The target is a 2EXR domain-containing protein from Pleosporales.

Target sequence: MTVEPRTVNAELTHQTPTDREYYLISSTLVPAVLQACREAQNHGLYQKAFSELAVHGHGAQYVWVDFATDTIDIGESMFDSFKPVASSIQHLRFAREMQAEWFYHTEVEDVKYFVNAKEIWVVPLDGLFSCVGATEEHYWPCGDESVFFIDPDNRERVFRGPDGEDEIDTMYGPKEGMSR

Starting nanobody binder, numbered sequentially like the target: QVQLVESGGGLVQAGGSLRLSCAASGNIYSLYYVGWYRQTPGSQRELVATIKMDPDDPAGNTNYVDSVKGRFTISGDNAKNTVYLQMSSLKPEDTAVYYCNLKQYDPDIGKQQSYWGQGTQVTVSS

Here is the predicted structure of the unmutated complex.
């Protein structure tokens, strides 16, 4: 029996506006992908993770994760909030407006916290074309060939690395009016 | 639910100094970004400087565009949720309306949100 890859949501929330503190939540249930197989559970493939982000008495105290296979989706949560656990994440997903000035010039630098990332999955909220140039313009701990761009309007469409950027540029760039 | 009020603008001679303030109020979280932008008539709004506001790092991570490096300093007072732009060695080309922008993650909707002030005029005479 092998563990199937899954996406694990890990996000931060707050109890009240005046609290100003973030605490961990996850909409991902205890791994159901094992389909009640005792052997997979007994192999210890999943571990309790992210307790460093937990706030006693509020939200989740941990999330079940297989770091080797699970993609951790932090959505639009700030990268800096995940700094205490960033080195554990091997497959990261996040969503951003890639060409927004504060992301492009400032926040994107925090991706460096994910020093052990093998893959980084990007959902470009300002559209796929916003990803053209991303691997050249920014530092990616996983390496350029392991950056993936997910079409925000069709999540099954995925483009990989510099070649994927070329495909995006071809689809949305200037069209040649050549008869062929 | 966040309000930003800029102040400190005015008329100043070239070579002079001004200090802009951006006071934020409302539902403000422990980690957010503030940017100063400026705009002249007929141009797009341009970034000037940014600061990461984090109570655990009062110095904050700051960034500047090349045209203001060495002349402008952005700083923050976390206790007051107030960000300052100290402008020195002002030039006529710094004449613009200056806006502050606050960006933070709103966990109630799962998105980062952006808020703008109404702006303050800076005019640098030659």
């Amino acid at each position: 029996m092998t563990v199937e890859p899954r996406t694990v949501n890990a996000e931060l929330t707050h109890q009240t506006p005046t609290d100003r503190e973030y605490y961990l939540i996850s909409s991902t249930l205890v791994p159901a992908v094992l389909q009640a197989c005792r052997e997979a559970q007994n192999h210890g493939l999943y571990q309790k993770a992210f307790s460093e982000l937990a706030v006693h008495g509020h939200g989740a105290q941990y999330v079940w994760v297989d770091f080797a296979t699970d993609t951790i989706d932090i959505g639009e949560s700030m990268f800096d909030s995940f700094k205490p656990v960033a080195s554990s994440i091997q497959h990261l997903r996040f969503a951003r407006e890639m060409q927004a000035e504060w992301f492009y010039h400032t926040e994107v630098e925090d991706v460096k916290y994910f020093v052990n990332a093998k893959e980084i999955w990007v959902v470009p909220l300002d559209g796929l074309f916003s990803c053209v140039g991303a691997t050249e313009e920014h530092y990616w701990p996983c390496g350029d060939e392991s950056v993936f761009f997910i079409d925000p309007d069709n999540r099954e469409r995925v483009f990989r690395g510099p070649d994927g950027e070329d495909e995006i540029d071809t689809m949305y760039g200037p069209k040649e009016g050549m008869s062929r | 639910q966040v309000q930003l009020v800029e102040s400190g603008g005015g008329l100043v001679q070239a070579g002079g100094s001004l200090r802009l303030s951006c006071a934020a109020s409302g539902n403000i979280y422990s980690l957010y970004y503030v940017g100063w932008y400026r705009q002249t008539p007929g141009s797009q709004r341009e970034l000037v400087a940014t600061i990461k506001m984090d109570p655990d790092d009062p110095a904050g991570n700051t960034n500047y565009v090349d045209s203001v490096k060495g002349r402008f300093t952005i700083s923050g007072d976390n206790a007051k949720n107030t960000v300052y732009l100290q402008m020195s060695s002002l030039k006529p080309e710094d004449t613009a309306v200056y806006y502050c922008n606050l960006k933070q993650y709103d966990p109630d909707i799962g998105k980062q949100q952006s808020y703008w002030g109404q702006g303050t005029q800076v005019t640098v005479s030659s």

Every structure and outcome described here is a model's prediction, not an experimental finding.

Q: Is the binder substitution p.Tyr29Val harmful or helpful?

A: Very harmful, by prediction, so the starting design remains the reference, the best design so far. In CDR1, Tyr29 hydrogen-bonds to target His14 and lies against it and target Tyr22. Valine lacks both ring and hydroxyl, which may explain why the mutant cannot be placed reliably.

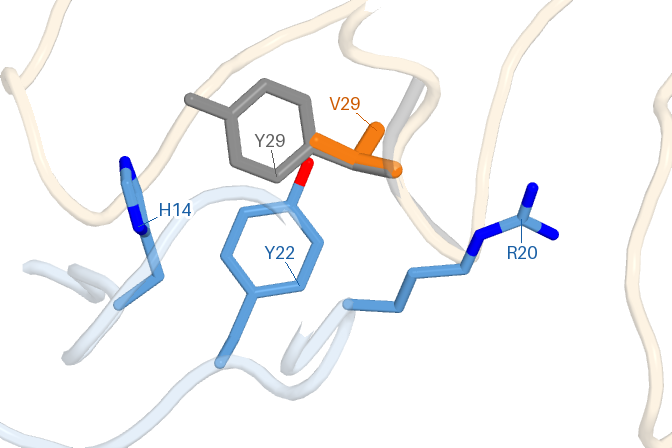
The p.Tyr29Val mutant is overlaid on the reference pose, with the old side chain gray, the new one orange, and target His14, Arg20 and Tyr22 blue. In every panel, a dashed line is a polar contact in that particular model; the description keeps to bonds found in a majority of the models.

Q: Does p.Pro55Val + p.Pro58Asp reduce binding?

A: No, predicted binding increases, and this mutant becomes the reference. Neither CDR2 position touches the target consistently, before or after. Elsewhere, binder Leu47 gains a backbone hydrogen bond to target Glu101, while binder Lys52 loses its salt bridge to target Asp110. Removing prolines may relax the loop, but the contacts offer no clear explanation.

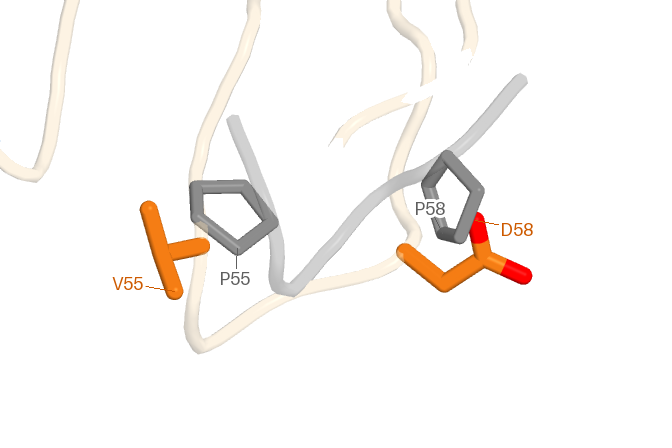
A close-up shows p.Pro55Val + p.Pro58Asp, with no target residue near enough to draw.

Q: Does p.Leu31Ile retain, exceed or fall short of the reference's binding?

A: It falls far short in the model. This CDR1 residue keeps contact with target Asp80 and Ser81 but loses target Met78. Isoleucine branches nearer the backbone, which may fit less well here.

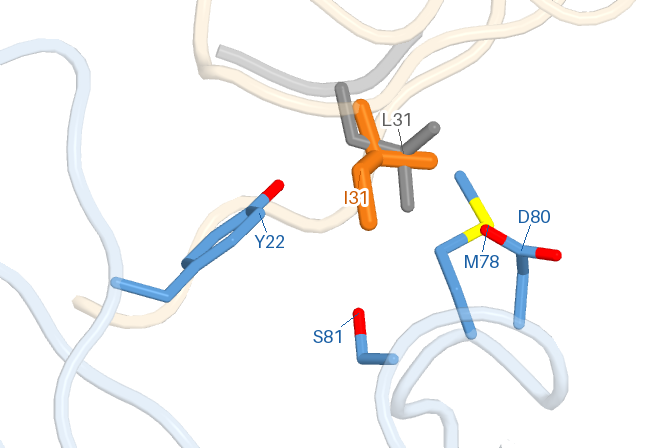
Here p.Leu31Ile appears with target Tyr22, Met78, Asp80 and Ser81.

Q: If we swap in p.Lys103Val, does the binder hold on any differently?

A: Yes, it is predicted to hold on better and becomes the reference. Both side chains at this CDR3 position rest against target Trp102. Valine probably suits the indole ring because it offers a compact, nonpolar surface with no charge to bury.

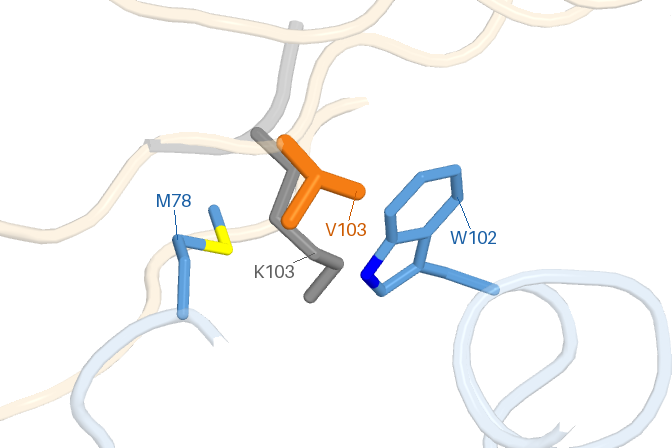
Target Trp102 and Met78 are drawn beside p.Lys103Val.

Q: What is the impact of p.Pro107Asn on binding strength?

A: Computed binding strength decreases sharply. In CDR3, asparagine keeps proline's contacts with target Thr13 and His14 and adds a hydrogen bond to the latter's backbone. The contacts do not explain the loss; proline's rigidity may matter.

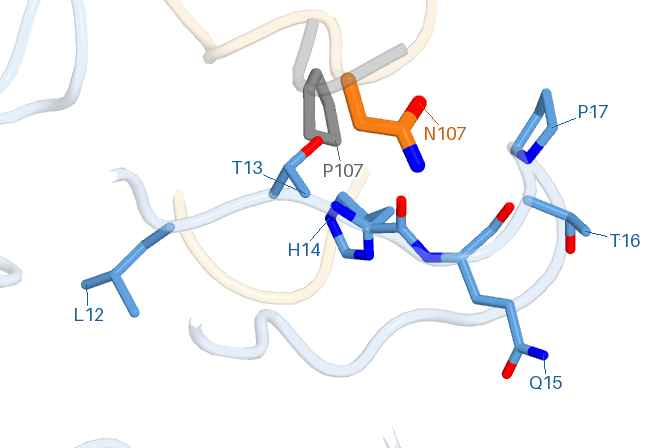
The view shows p.Pro107Asn along target residues Leu12 through Pro17.

Q: Does p.Val55Tyr + p.Pro107Leu strengthen or weaken the complex?

A: It weakens the modelled complex. Binder Tyr55 leans on target Arg20, which valine only grazes. Binder Leu107 trades target His14 for Ile25 and gains a backbone hydrogen bond to target Thr13. Losing proline may outweigh these additions, though neither substitution is tested alone.

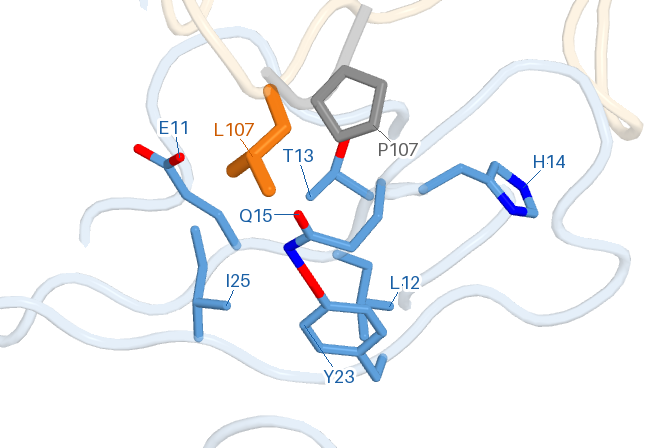
Target residues around p.Pro107Leu include Thr13, His14 and Ile25.

Q: Is p.Val55Ile harmful or helpful?

A: Neither, apparently: predicted binding is about the same, and the reference keeps valine. The larger isoleucine settles against target Arg20, a contact that seems to add little.

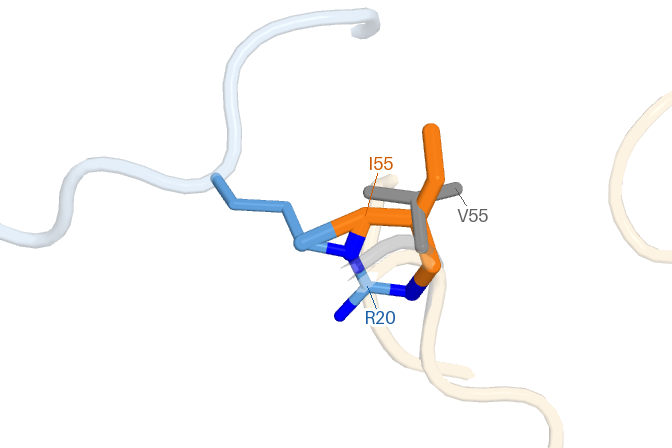
Here p.Val55Ile appears beside target Arg20.

Q: Does p.Leu31Phe + p.Lys52Val reduce binding?

A: Yes, it greatly reduces predicted binding. Binder Phe31 meets target Met78 and Asp80, whereas leucine in this reference only brushes target Tyr22 and Ser81. In CDR2, Val52 gives up lysine's salt bridge to target Asp80. Leaving that acid unpaired is a plausible cost, but the phenylalanine may also contribute.

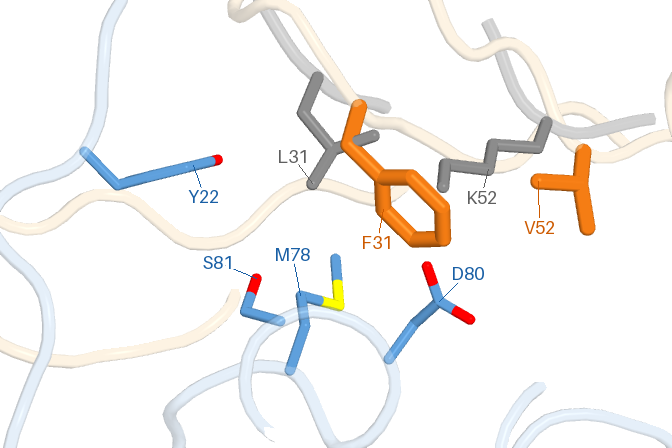
Target Tyr22, Met78, Asp80 and Ser81 accompany p.Leu31Phe + p.Lys52Val.

Q: Does p.Val103Lys + p.Tyr105Phe retain, exceed or fall short of the reference's binding?

A: It falls short, by prediction. Binder Lys103 returns a charge to the vicinity of target Trp102. In CDR3, Phe105 loses tyrosine's hydrogen bond to target Ser77 and contact with target Met78, while reaching target Leu12 and Tyr22. Either substitution could be responsible.

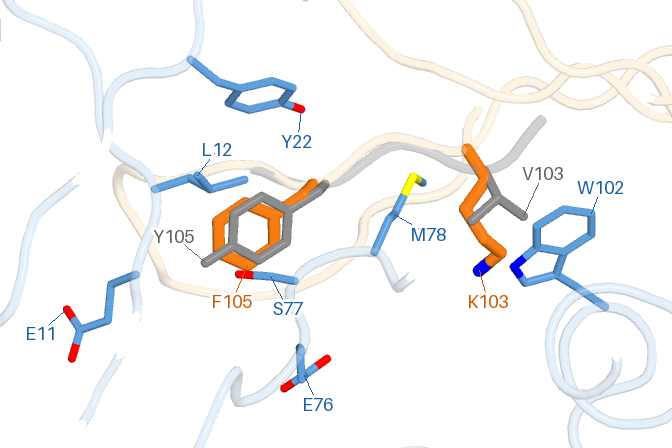
The view shows p.Val103Lys + p.Tyr105Phe with target residues including Tyr22, Ser77 and Trp102.

Q: If we swap in p.Thr50Gln + p.Asn101Phe + p.Val103Asn, does the binder hold on any differently?

A: Yes, it loses much of its predicted hold. In CDR2, Gln50 adds a hydrogen bond to the existing contact with target Thr106. In CDR3, Phe101 presses on target Trp102, which asparagine scarcely reaches, and binder Asn103 stays against that ring. A polar amide replacing valine may be unfavorable, but its effect is not isolated.

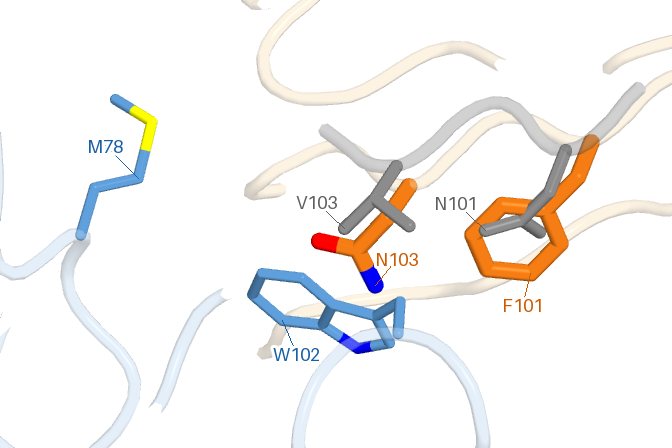
Target Met78 and Trp102 are drawn with p.Asn101Phe + p.Val103Asn.

Q: What is the impact of p.Ser30Ala + p.Tyr33Arg + p.Pro107Leu on binding strength?

A: Predicted strength drops steeply, and no dependable pose emerges. In the reference, CDR1 Ser30 touches target Arg20, and binder Pro107 touches target Thr13 and His14. CDR1 Tyr33 lies against target Met78 and Trp102 and hydrogen-bonds to target Asp80. Arginine may suit that largely nonpolar spot poorly, though all three substitutions are suspects.

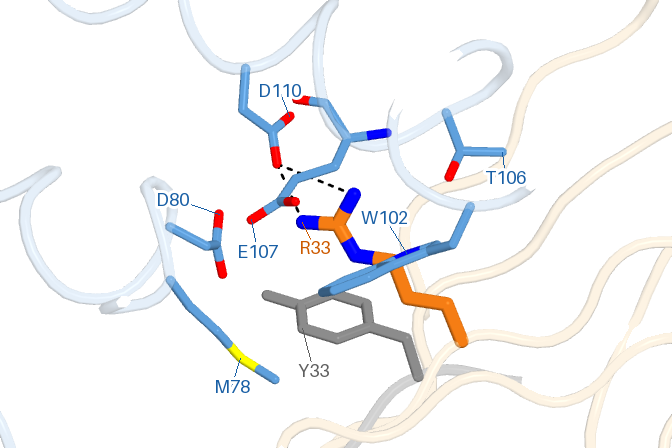
Target residues around p.Tyr33Arg include Met78, Asp80 and Trp102.

Q: Does p.Pro107Trp + p.Lys111Arg strengthen or weaken the complex?

A: It weakens the computed complex. In CDR3, Arg111 touches target Glu76 just as lysine does. Binder Trp107 keeps proline's partners and adds target Leu12, Tyr22 and a backbone hydrogen bond to Thr13. Broader contact may not compensate for losing proline's constraint on the loop.

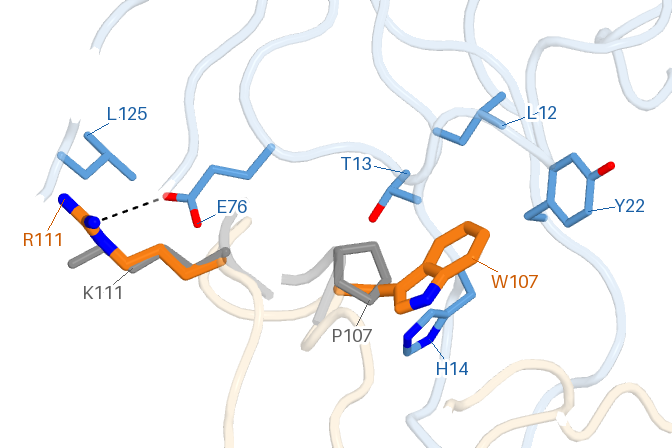
Here p.Pro107Trp + p.Lys111Arg appears with target residues including Thr13, His14 and Glu76.

Q: Is p.Thr50Asp + p.Tyr105Ser harmful or helpful?

A: Very harmful, according to the model, which finds no convincing pose. In the reference, binder Thr50 touches target Thr106, and binder Tyr105 covers target Glu76, Ser77 and Met78. Serine removes that ring, while aspartate adds negative charge near an acidic helix; either could hurt.

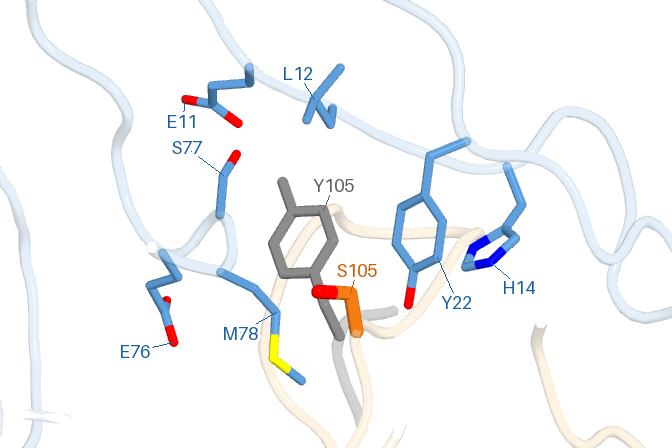
Target residues around p.Tyr105Ser include Glu76, Ser77 and Met78.

Q: Does p.Ser30Arg + p.Gln104Ser + p.Lys111Arg reduce binding?

A: Yes, predicted binding falls greatly. Binder position 30 loses target Arg20, and CDR3 position 104 loses its faint contact with target Met78. Binder Arg111 gains a salt bridge to target Glu76, but the pose shifts, separating binder Tyr33 from target Met78 and binder Thr50 from target Thr106. The rearrangement may cost more than it gains.

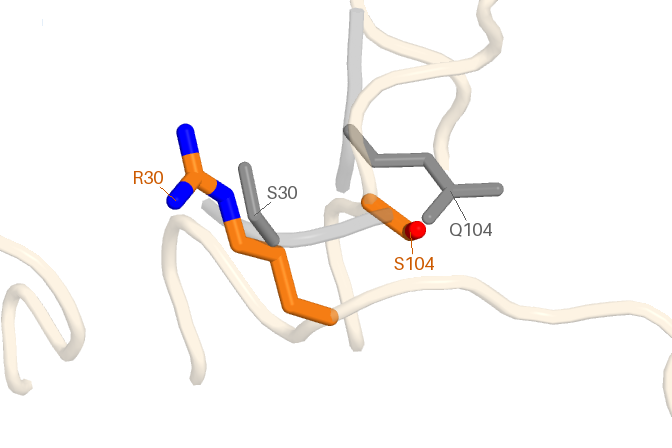
The view shows p.Ser30Arg + p.Gln104Ser, with the old binder overlaid on the new pose and no target residue near enough to draw.

Q: Does p.Tyr29Trp + p.Tyr33Phe + p.Gln112Ile retain, exceed or fall short of the reference's binding?

A: It exceeds it in the model and becomes the reference. Binder Trp29 loses tyrosine's contact with target His14. Binder Phe33 gives up the hydrogen bond to target Asp80, keeps target Met78 and Trp102, and adds target Thr106 and Glu107. In CDR3, Ile112 loses target Met78 and glutamine's side-chain hydrogen bonds, but stays against target Glu76 and Arg96 and reaches Trp102. Binder Lys52 also regains its salt bridge to target Asp110. Better nonpolar packing around target Trp102 may explain the gain, although no single substitution can be credited.

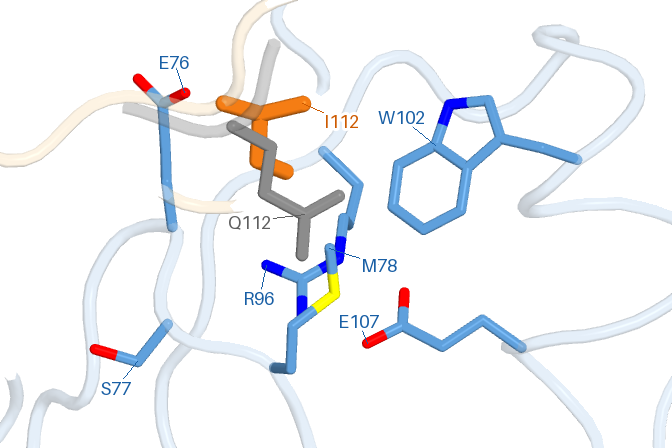
Target residues around p.Gln112Ile include Glu76, Arg96, Trp102 and Glu107.

Q: If we swap in p.Lys52Asn + p.Val103Phe, does the binder hold on any differently?

A: Yes, its predicted hold is far weaker, and its placement becomes uncertain. Neutral asparagine cannot reproduce binder Lys52's salt bridges to target Asp80 and Asp110, and phenylalanine may crowd target Trp102 where valine fits.

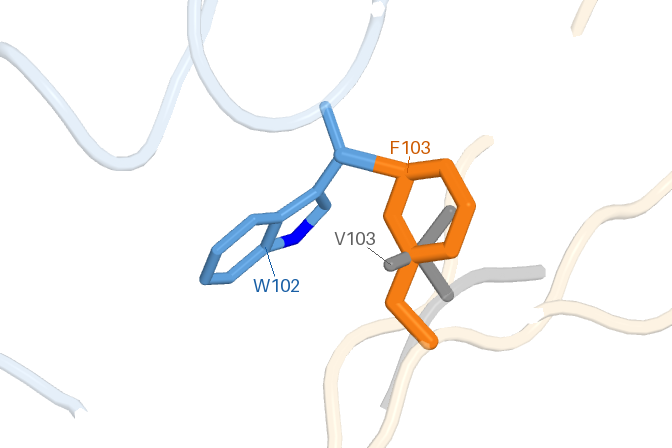
Here p.Val103Phe appears beside target Trp102.

Q: What is the impact of p.Leu31Met + p.Tyr105His + p.Ile112Ser on binding strength?

A: Computed strength decreases severely, with no trustworthy pose. In the reference, binder Leu31 meets target Met78, binder Tyr105 meets target Glu76 and Ser77, and binder Ile112 meets target Glu76, Arg96 and Trp102. Smaller, more polar residues at the latter two positions may undo that packing.

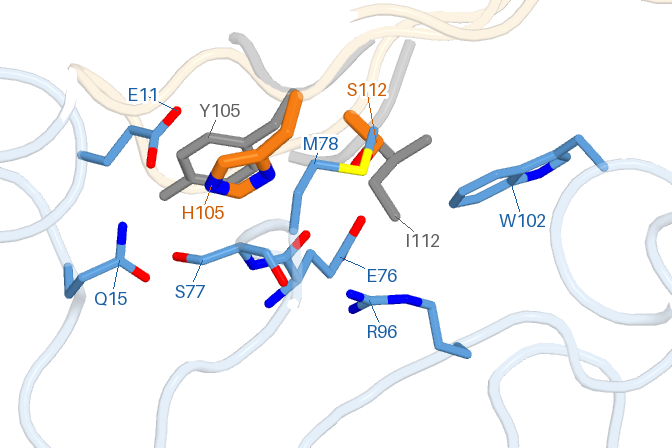
The mutant is overlaid on the reference pose, showing p.Tyr105His + p.Ile112Ser with target residues including Glu76, Ser77, Arg96 and Trp102.

Q: Does p.Val103Lys strengthen or weaken the complex?

A: It greatly weakens the predicted complex. Lysine still touches target Trp102, so the character of the contact seems to matter more than its presence. This lone reversal mirrors the earlier gain from valine.

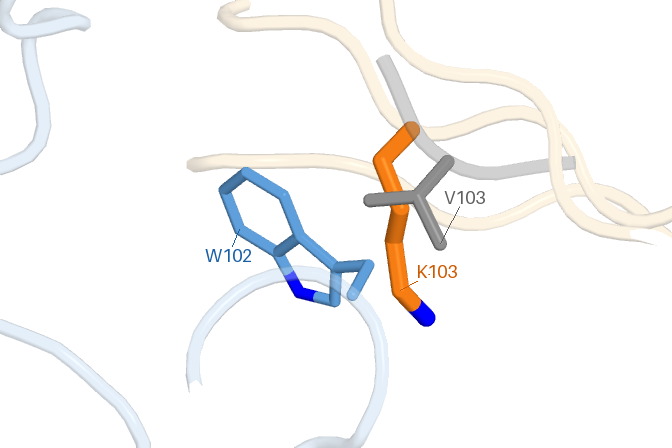
Target Trp102 is drawn beside p.Val103Lys.

The best design overall carries p.Tyr29Trp + p.Tyr33Phe + p.Pro55Val + p.Pro58Asp + p.Lys103Val + p.Gln112Ile. It is predicted to bind far better than the starting design, with a confidently modelled interface.

Final sequence: QVQLVESGGGLVQAGGSLRLSCAASGNIWSLYFVGWYRQTPGSQRELVATIKMDVDDDAGNTNYVDSVKGRFTISGDNAKNTVYLQMSSLKPEDTAVYYCNLVQYDPDIGKIQSYWGQGTQVTVSS

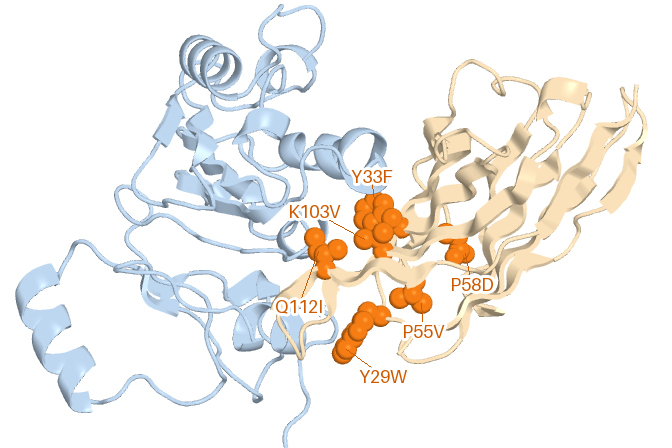
The whole final complex shows the target in pale blue, the binder in pale orange, and side chains that differ from the start as orange spheres.

The predictions favor nonpolar side chains around target Trp102 and Met78: compact Val103, aromatic Phe33, and aliphatic Leu31 and Ile112 on the binder. The evidence is most direct for valine over lysine at 103 and leucine over isoleucine at 31. Around this core, they favor a positive binder Lys52 between target Asp80 and Asp110, a small hydrogen-bonding Thr50 facing target Thr106, and the binder's Tyr105 ring over target Glu76 and Ser77. Framework Tyr37, Leu47 and Asn63 add contacts along the target helix from Glu101 to Thr106.

The predictions also favor replacing the binder's prolines at 55 and 58 together, while keeping Pro107 and an aromatic residue at 29, possibly for loop shape. They argue against charge at binder position 103 and, less directly, against polar or bulky residues there or a neutral residue at 52. Extra contacts alone are a poor guide, since several mutants gain them and still lose predicted binding.